# Substitutions in a nanobody designed against an ArnR1-like winged helix-turn-helix protein

The starting design is a 118-residue nanobody (VHH) set against a mostly helical face of an ArnR1-like winged helix-turn-helix domain-containing protein from unclassified Nitrososphaerota. All structures and outcomes here are model predictions, not experimental results.

Target sequence: MLNNRRGKLEIFFDILNAISHESLENGVARPTRVHNRSKLSYDKMQSNLNELEKLHMISKSSLSITKKGRGFLADYNKIKDLQAKIERVYFSR

Starting nanobody sequence: QVQLQESGGGLVQAGGSLRLSCAASGTSLSDSVSGWYRQAPGKEREFVATILNPSSISYADSVKGRFTISRDNAKNTVYLQMNSLKPEDTAVYYCAVQPLLTEPGNYWGQGTQVTVSS

Structure prediction before any mutation:
Amino acid sequence: MLNNRRGKLEIFFDILNAISHESLENGVARPTRVHNRSKLSYDKMQSNLNELEKLHMISKSSLSITKKGRGFLADYNKIKDLQAKIERVYFSR
Amino acid sequence: QVQLQESGGGLVQAGGSLRLSCAASGTSLSDSVSGWYRQAPGKEREFVATILNPSSISYADSVKGRFTISRDNAKNTVYLQMNSLKPEDTAVYYCAVQPLLTEPGNYWGQGTQVTVSS
């Protein structure tokens, strides 16, 4: 395994994705709704939010995604699209 | 200059179906969060569905199993297939887009009326 951090990247994506979905209407995401959408335990959620803030991918006080965080989300989203295509095209019976 | 053009609304009998379309220009929907909201007379606007990619889709509880959001990246268009429509689904439906890379901000269409008669 050359990349032992696949699980962490997926968790970061899930959290940023949850923030984006919850903030679509007016740019504000509610913490309880983001937490529920992420499907993480409370402790795991808080730990990952702290890491994302240290990486400058979110502002924790407003629960918003920075420019750096949006770039990560967009880049990782391309990976998810290709993964879905692989499953549809190559794993169909 | 993100622009959103909604279409597909109209009058339909209860139990019927409609497909809403939102064609975007000025941004790529494959690099955006997009979705549908609705507002009935005298009520606050409510969430209906959002999509970031085929594995990241969310629905309001009131529409789960009846509505399907999808996106055609080649046409840069997001759709809302609405089946088993109820009078309670009567509302103006709004397309919303949050670009991730090029045009920051949240953008809204002007809305399309859906009327479900009993």

Numbering is sequential along each chain and follows no antibody scheme. The nanobody's Val33, Tyr37, Thr50 and Ala96 gather around target Leu24, in a stretch that also presents Ser20, His21 and Glu25. CDR2 reaches target Phe13, Asn17, Asn77 and Lys80, while Leu100 and Leu101 of CDR3 cover the patch formed by target Arg70, Leu73 and Ala74. Each variant is built on the running best and compared with it.

## 1. T50H

With T50H in CDR2, predicted affinity is essentially unchanged. Histidine, like threonine, hydrogen-bonds to target His21 and rests against His21 and Leu24, although nanobody Tyr37 loses contact with Leu24. The ring appears to do the same job as the smaller side chain, and the starting design remains the running best.

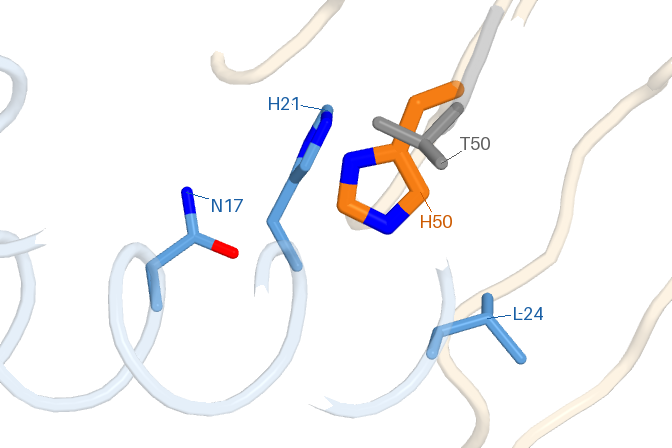
T50H beside target Asn17, His21 and Leu24, with the old side chain in gray, the new one in orange and target residues in blue. Here and below, any dashes link polar atoms that lie close in one sampled model; the description keeps to bonds found in a majority of the models.

## 2. V97T

V97T, in CDR3, increases predicted affinity. The substitution exchanges a methyl group for a hydroxyl while keeping the branched shape. Both residues only graze target Leu24, so the contacts do not explain the gain. Thr97 is carried forward.

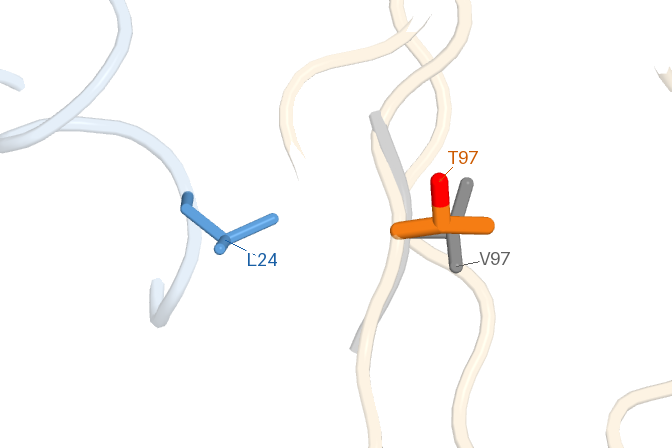
V97T shown with target Leu24.

## 3. L101N and P104S

When L101N and P104S are combined in CDR3, predicted affinity decreases. In the running best, Leu101 lies against target Ala74 and Pro104 against target Arg70. The variant cannot be placed reliably, so its contacts are unknown. Losing nonpolar surface or proline's restraint on the loop could each be responsible, and neither substitution is kept.

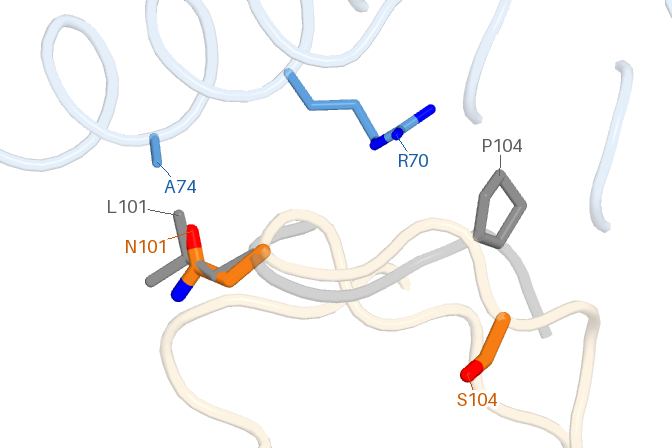
L101N and P104S shown with target Arg70 and Ala74.

## 4. V33T and A96S

V33T in CDR1 and A96S in CDR3 together bring a large decrease in predicted affinity. Val33 had covered target Ser20, His21 and Leu24, with Ala96 also touching Leu24, and the variant has no dependable modelled pose. Both substitutions introduce hydroxyls near a leucine side chain, which cannot replace their hydrogen bonds to water. That is a plausible cost, though its division between the two is unknown. Both are discarded.

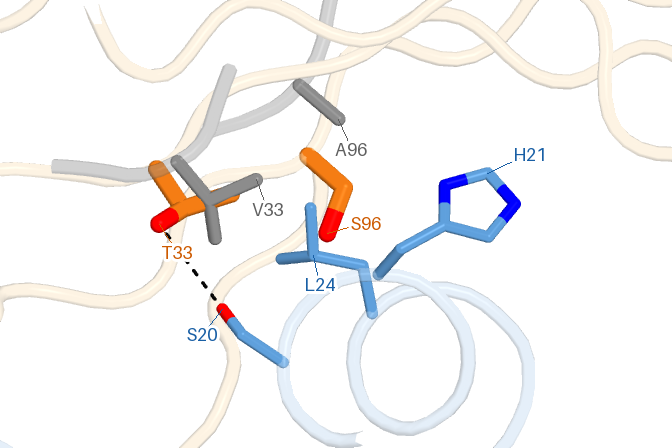
V33T and A96S shown with target Ser20, His21 and Leu24.

## 5. S30R and V33L

For the CDR1 pair S30R and V33L, predicted affinity increases. Ser30 only brushes target Asn77 in the running best, whereas Arg30 forms a backbone hydrogen bond to it. Leu33 meets the same target residues as valine (Ser20, His21 and Leu24), and its extra carbon may fill the space better.

Elsewhere, nanobody Gln98 settles against target Ser20 and hydrogen-bonds to its backbone. Nanobody Ser58 and Asn106 lose hydrogen bonds to target Arg37 and the Leu24 backbone, respectively, and nanobody Trp108 leaves target Glu25. The gain cannot be assigned to either substitution, and both enter the running best.

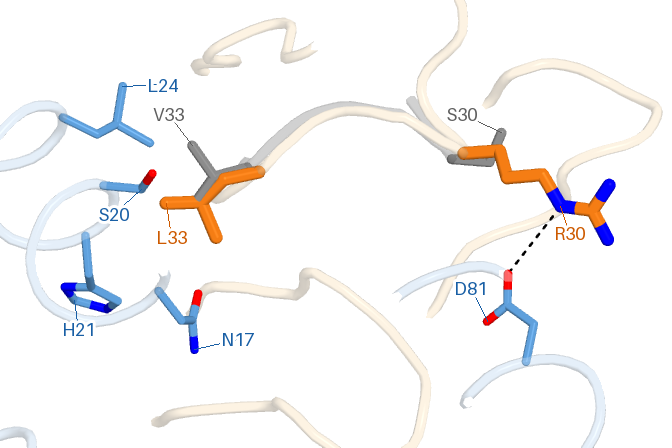
S30R and V33L shown with target Asn17, Ser20, His21, Leu24 and Asp81.

## 6. S28I and T97V

S28I in CDR1, combined with T97V in CDR3, leaves predicted affinity about level. Neither serine nor isoleucine at position 28 makes lasting contact with the target, and position 97 still only skims target Leu24. Restoring valine does not visibly undo the gain of variant 2, so the benefit of threonine may depend on context or be offset here by Ile28. The running best keeps Ser28 and Thr97.

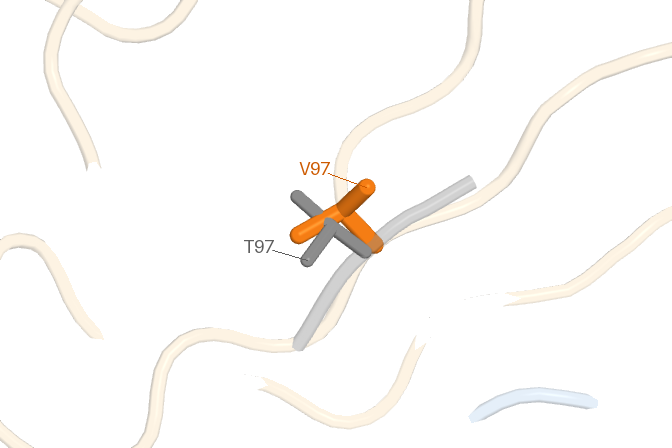
The T97V substitution, with no target residue near enough to be drawn.

## 7. L52Y and P99Q

Introducing L52Y in CDR2 and P99Q in CDR3 decreases predicted affinity. Leu52 contacts target Phe13 and Asn77 and makes a backbone hydrogen bond to Asn77. Tyr52 retains only the packing against Asn77, and neighboring nanobody Asn53 loses its hold on that residue. Gln99 gives up proline's faint contact with target Arg70.

CDR3 gains contacts with target Ser23, Leu24 and Arg70, but these evidently do not compensate. A rigid aromatic ring may fit poorly at position 52, although removing the proline could also matter. The pair is not retained.

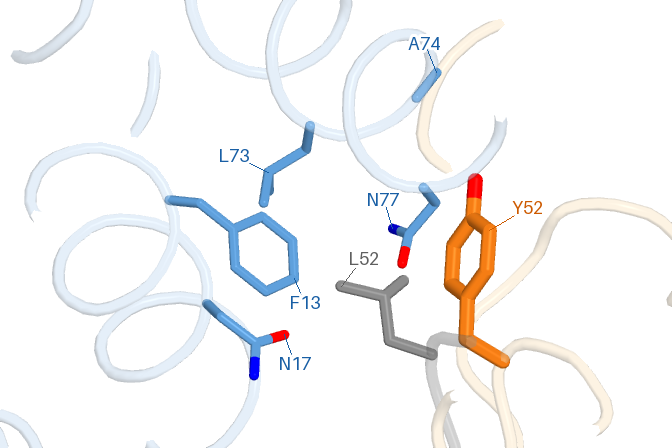
L52Y shown with target Phe13, Asn17, Leu73, Ala74 and Asn77.

## 8. L100V

L100V alone, in CDR3, decreases predicted affinity sharply. Valine preserves the backbone hydrogen bond to target Arg70 and leans on that residue, but no longer reaches target Leu73 and Ala74. Since both side chains are hydrophobic, the loss points to length and shape: valine branches close to the backbone and seems too short for this patch. Leu100 stays.

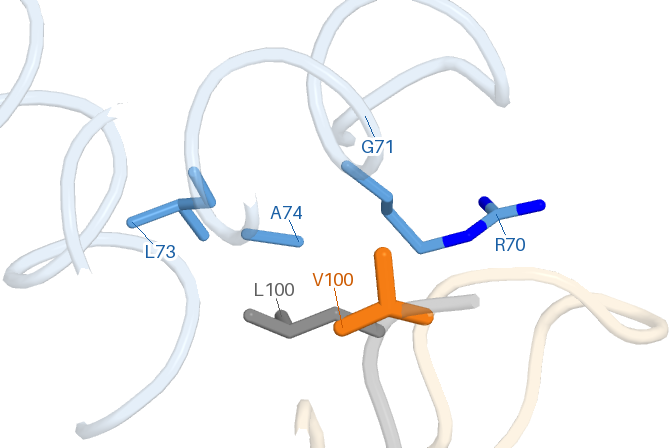
L100V shown with target Arg70, Gly71, Leu73 and Ala74.

## 9. Q98L and N106F

With Q98L and N106F, both in CDR3, predicted affinity decreases. Gln98 hydrogen-bonds to target Ser20, including its backbone, and to Ser23, whereas Leu98 merely grazes target Arg70. Phe106 keeps asparagine's contact with target Leu24 but loses its hydrogen bond to the Ser23 backbone. Nanobody Leu100 gains contact with target Arg70, and nanobody Tyr37 parts from target Glu25.

Two amides serving a serine-bearing surface are replaced by side chains unable to hydrogen-bond, which probably underlies the loss. Neither substitution is adopted.

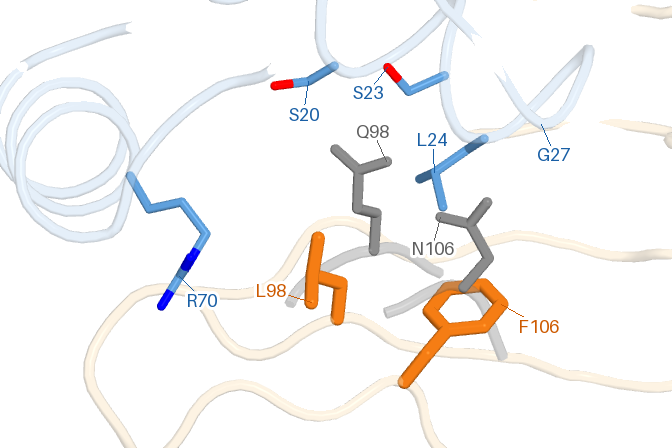
Q98L and N106F shown with target Ser20, Ser23, Leu24, Gly27 and Arg70.

## 10. S55E and L101D

S55E in CDR2 and L101D in CDR3 jointly decrease predicted affinity. Glu55 forms a salt bridge with target Lys80, which serine had scarcely touched. Asp101, however, loses leucine's contact with target Ala74, and nanobody Leu100 loses its backbone hydrogen bond to target Arg70. Exposed salt bridges often contribute little because water competes for both charges, and this one may be outweighed by the loosening of CDR3. The running best is unchanged.

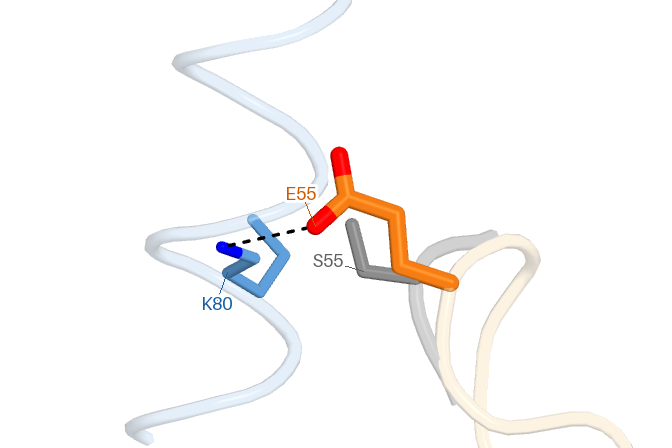
S55E shown with target Lys80.

## 11. T50N and Q98L

The pairing of T50N in CDR2 with Q98L in CDR3 decreases predicted affinity. Asn50 reproduces threonine's hydrogen bond and packing with target His21. Leu98 this time rests on target Leu24, and nanobody Leu100 gains contact with target Arg70, but the hydrogen bonds to target Ser20 and Ser23 again disappear. Their loss is shared with variant 9, making Q98L the likelier cause, though it is never tested alone. Thr50 and Gln98 remain.

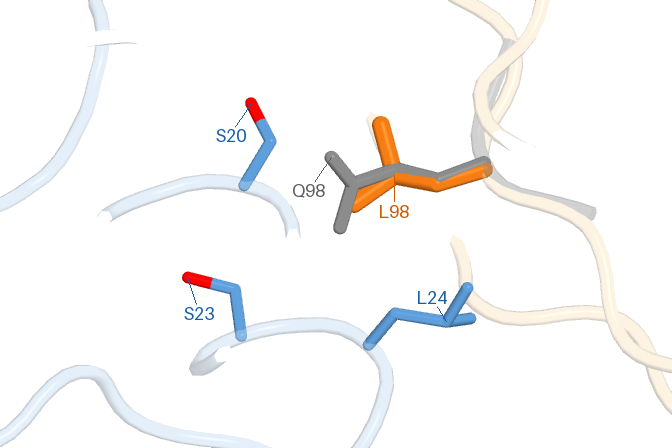
Q98L shown with target Ser20, Ser23 and Leu24.

## 12. D31E and L100Q

After D31E in CDR1 and L100Q in CDR3, predicted affinity decreases steeply. The variant's placement is too uncertain to read contacts from. Asp31 had been marginal, just reaching target Asn77 and Lys78, while Leu100 had covered target Leu73 and Ala74. Given variant 8, the polar amide at position 100 is the stronger suspect, but Glu31 cannot be excluded. Both are set aside.

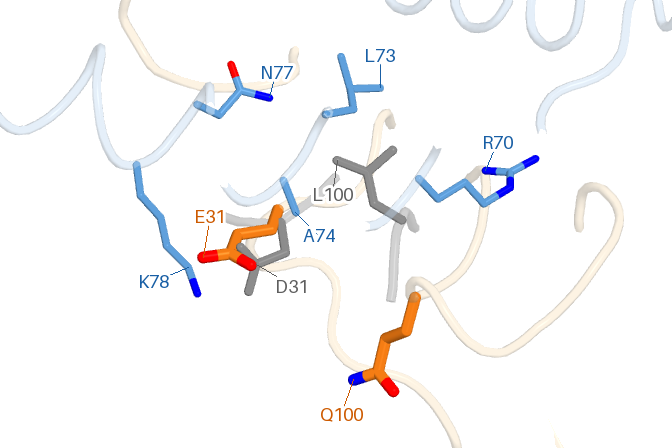
D31E and L100Q shown with target Arg70, Leu73, Ala74, Asn77 and Lys78.

## 13. L33N

The single CDR1 substitution L33N decreases predicted affinity. Asparagine gains a hydrogen bond to target Ser20 but surrenders leucine's packing across Ser20, His21 and Leu24, while nanobody Phe47 picks up contact with target Glu25. Because the two side chains are similar in shape, the result suggests that nonpolar coverage is worth more here than a hydrogen bond. Leu33 is retained.

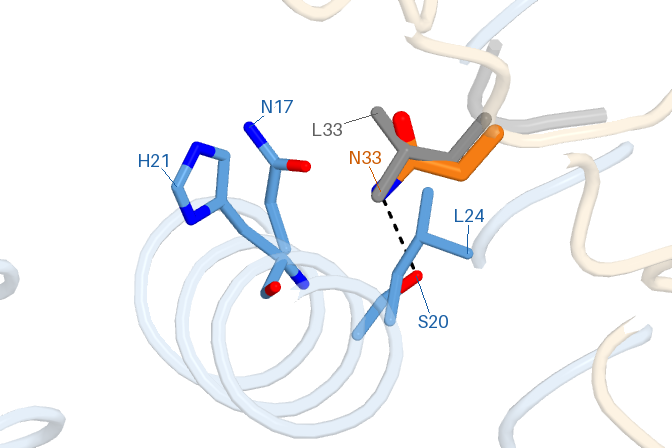
L33N shown with target Asn17, Ser20, His21 and Leu24.

## 14. L33S and N106F

Combining L33S in CDR1 with N106F in CDR3 produces a large decrease in predicted affinity. Ser33 keeps only a glancing contact with target Leu24, and Phe106 touches Leu24 without asparagine's hydrogen bond to the target Ser23 backbone. Nanobody Tyr37 also loses target Leu24 and Glu25, and Thr50 stops packing against target His21.

New contacts from nanobody Phe47, Ser56 and Ser58 to target Asn17 or Glu25 do not make up the difference. A small polar residue at position 33 probably leaves the site underfilled, though Phe106 may add to the loss. Neither goes forward.

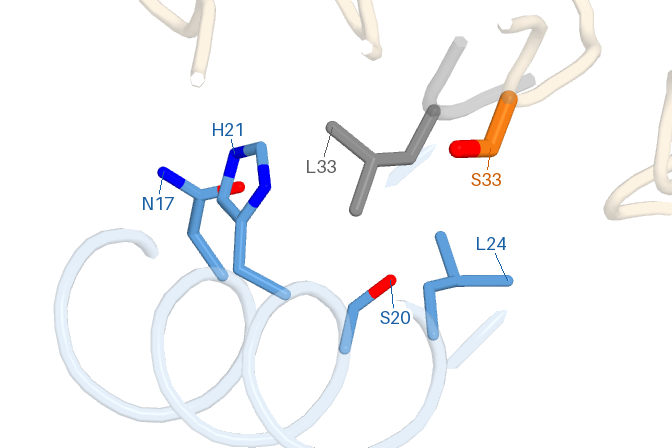
L33S shown with target Asn17, Ser20, His21 and Leu24.

## 15. L52Y and L100E

With L52Y in CDR2 and L100E in CDR3, predicted affinity decreases greatly. No trustworthy pose emerges. The replaced leucines had engaged target Phe13 and Asn77, and target Arg70, Leu73 and Ala74, respectively. Glutamate could in principle pair with Arg70, but it would also put a charge over a nonpolar patch. Both positions are altered in earlier unfavorable variants, so either may contribute, and both leucines stay.

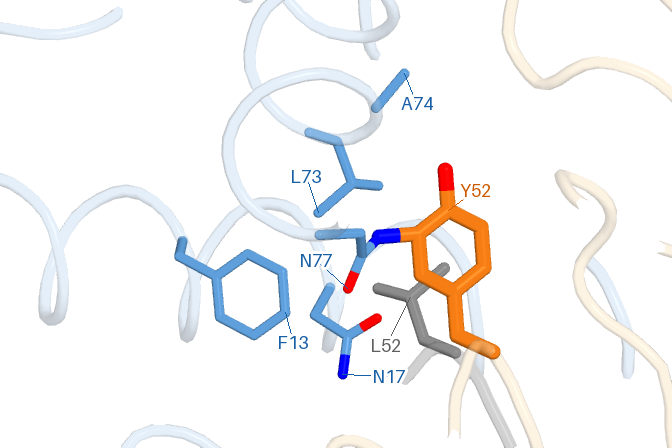
L52Y shown with target Phe13, Asn17, Leu73, Ala74 and Asn77.

## 16. L52M and S55M

The CDR2 substitutions L52M and S55M give a large increase in predicted affinity. Met52 keeps leucine's contacts with target Phe13 and Asn77, including the backbone hydrogen bond, and extends to Asn17 and Leu73. Met55 lies along target Lys80, Gln83 and Ala84, where serine had hardly reached Lys80. Nanobody Leu100 also gains contact with target Arg70.

Methionine is long, flexible and unbranched, which may let it follow the helical surface and use the aliphatic portions of lysine and glutamine. The two contributions cannot be separated, and both substitutions are kept.

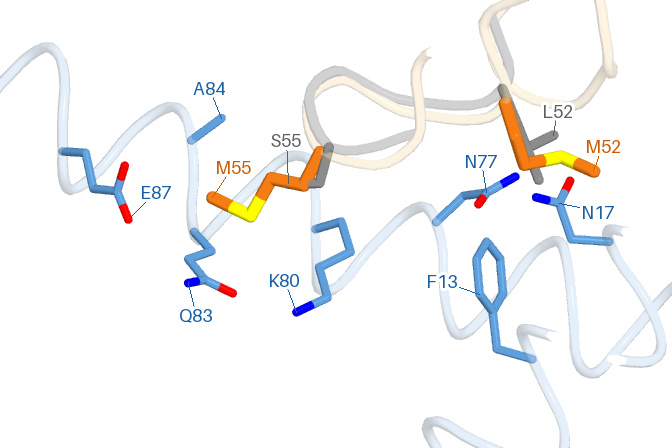
L52M and S55M shown with target Phe13, Asn17, Asn77, Lys80, Gln83, Ala84 and Glu87.

## The final design and what the target favors

Variant 16 is the best design overall, carrying S30R, V33L, L52M, S55M and V97T. Its predicted affinity is far higher than that of the starting design, and its interface is modelled with confidence.

Final nanobody sequence: QVQLQESGGGLVQAGGSLRLSCAASGTSLRDSLSGWYRQAPGKEREFVATIMNPMSISYADSVKGRFTISRDNAKNTVYLQMNSLKPEDTAVYYCATQPLLTEPGNYWGQGTQVTVSS

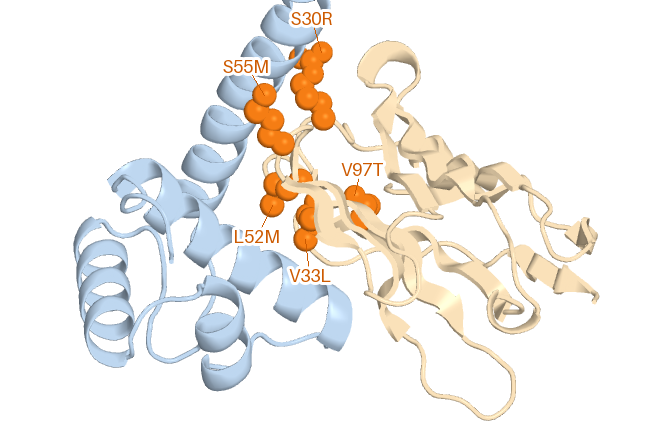
The whole final complex, with the target in pale blue, the nanobody in pale orange and side chains that differ from the start as orange spheres.

The predictions favor nonpolar side chains of sufficient reach in three places. Nanobody position 33 suits an aliphatic residue such as leucine over target Ser20, His21 and Leu24, with Tyr37 and Ala96 alongside. Position 100 favors leucine over target Leu73 and Ala74, flanked by Leu101 and Pro104. Positions 52 and 55 do best as a pair of methionines, spanning target Phe13, Asn17, Leu73 and Asn77 and continuing to Lys80, Gln83 and Ala84.

Polar groups appear useful where they have specific partners: nanobody Gln98 and Asn106 at target Ser20 and Ser23, and a hydrogen-bonding residue at position 50 facing target His21. The final model also joins nanobody Asn53 to target Asn77, and framework Arg71 to target Asp81 by a salt bridge, though neither nanobody position is varied.

The predictions argue most directly against a polar residue at position 33 and a shorter one at position 100. On evidence from paired substitutions only, they also disfavor polar or acidic residues at 100 and 101, tyrosine at 52, and hydrophobic replacements for the amides at 98 and 106.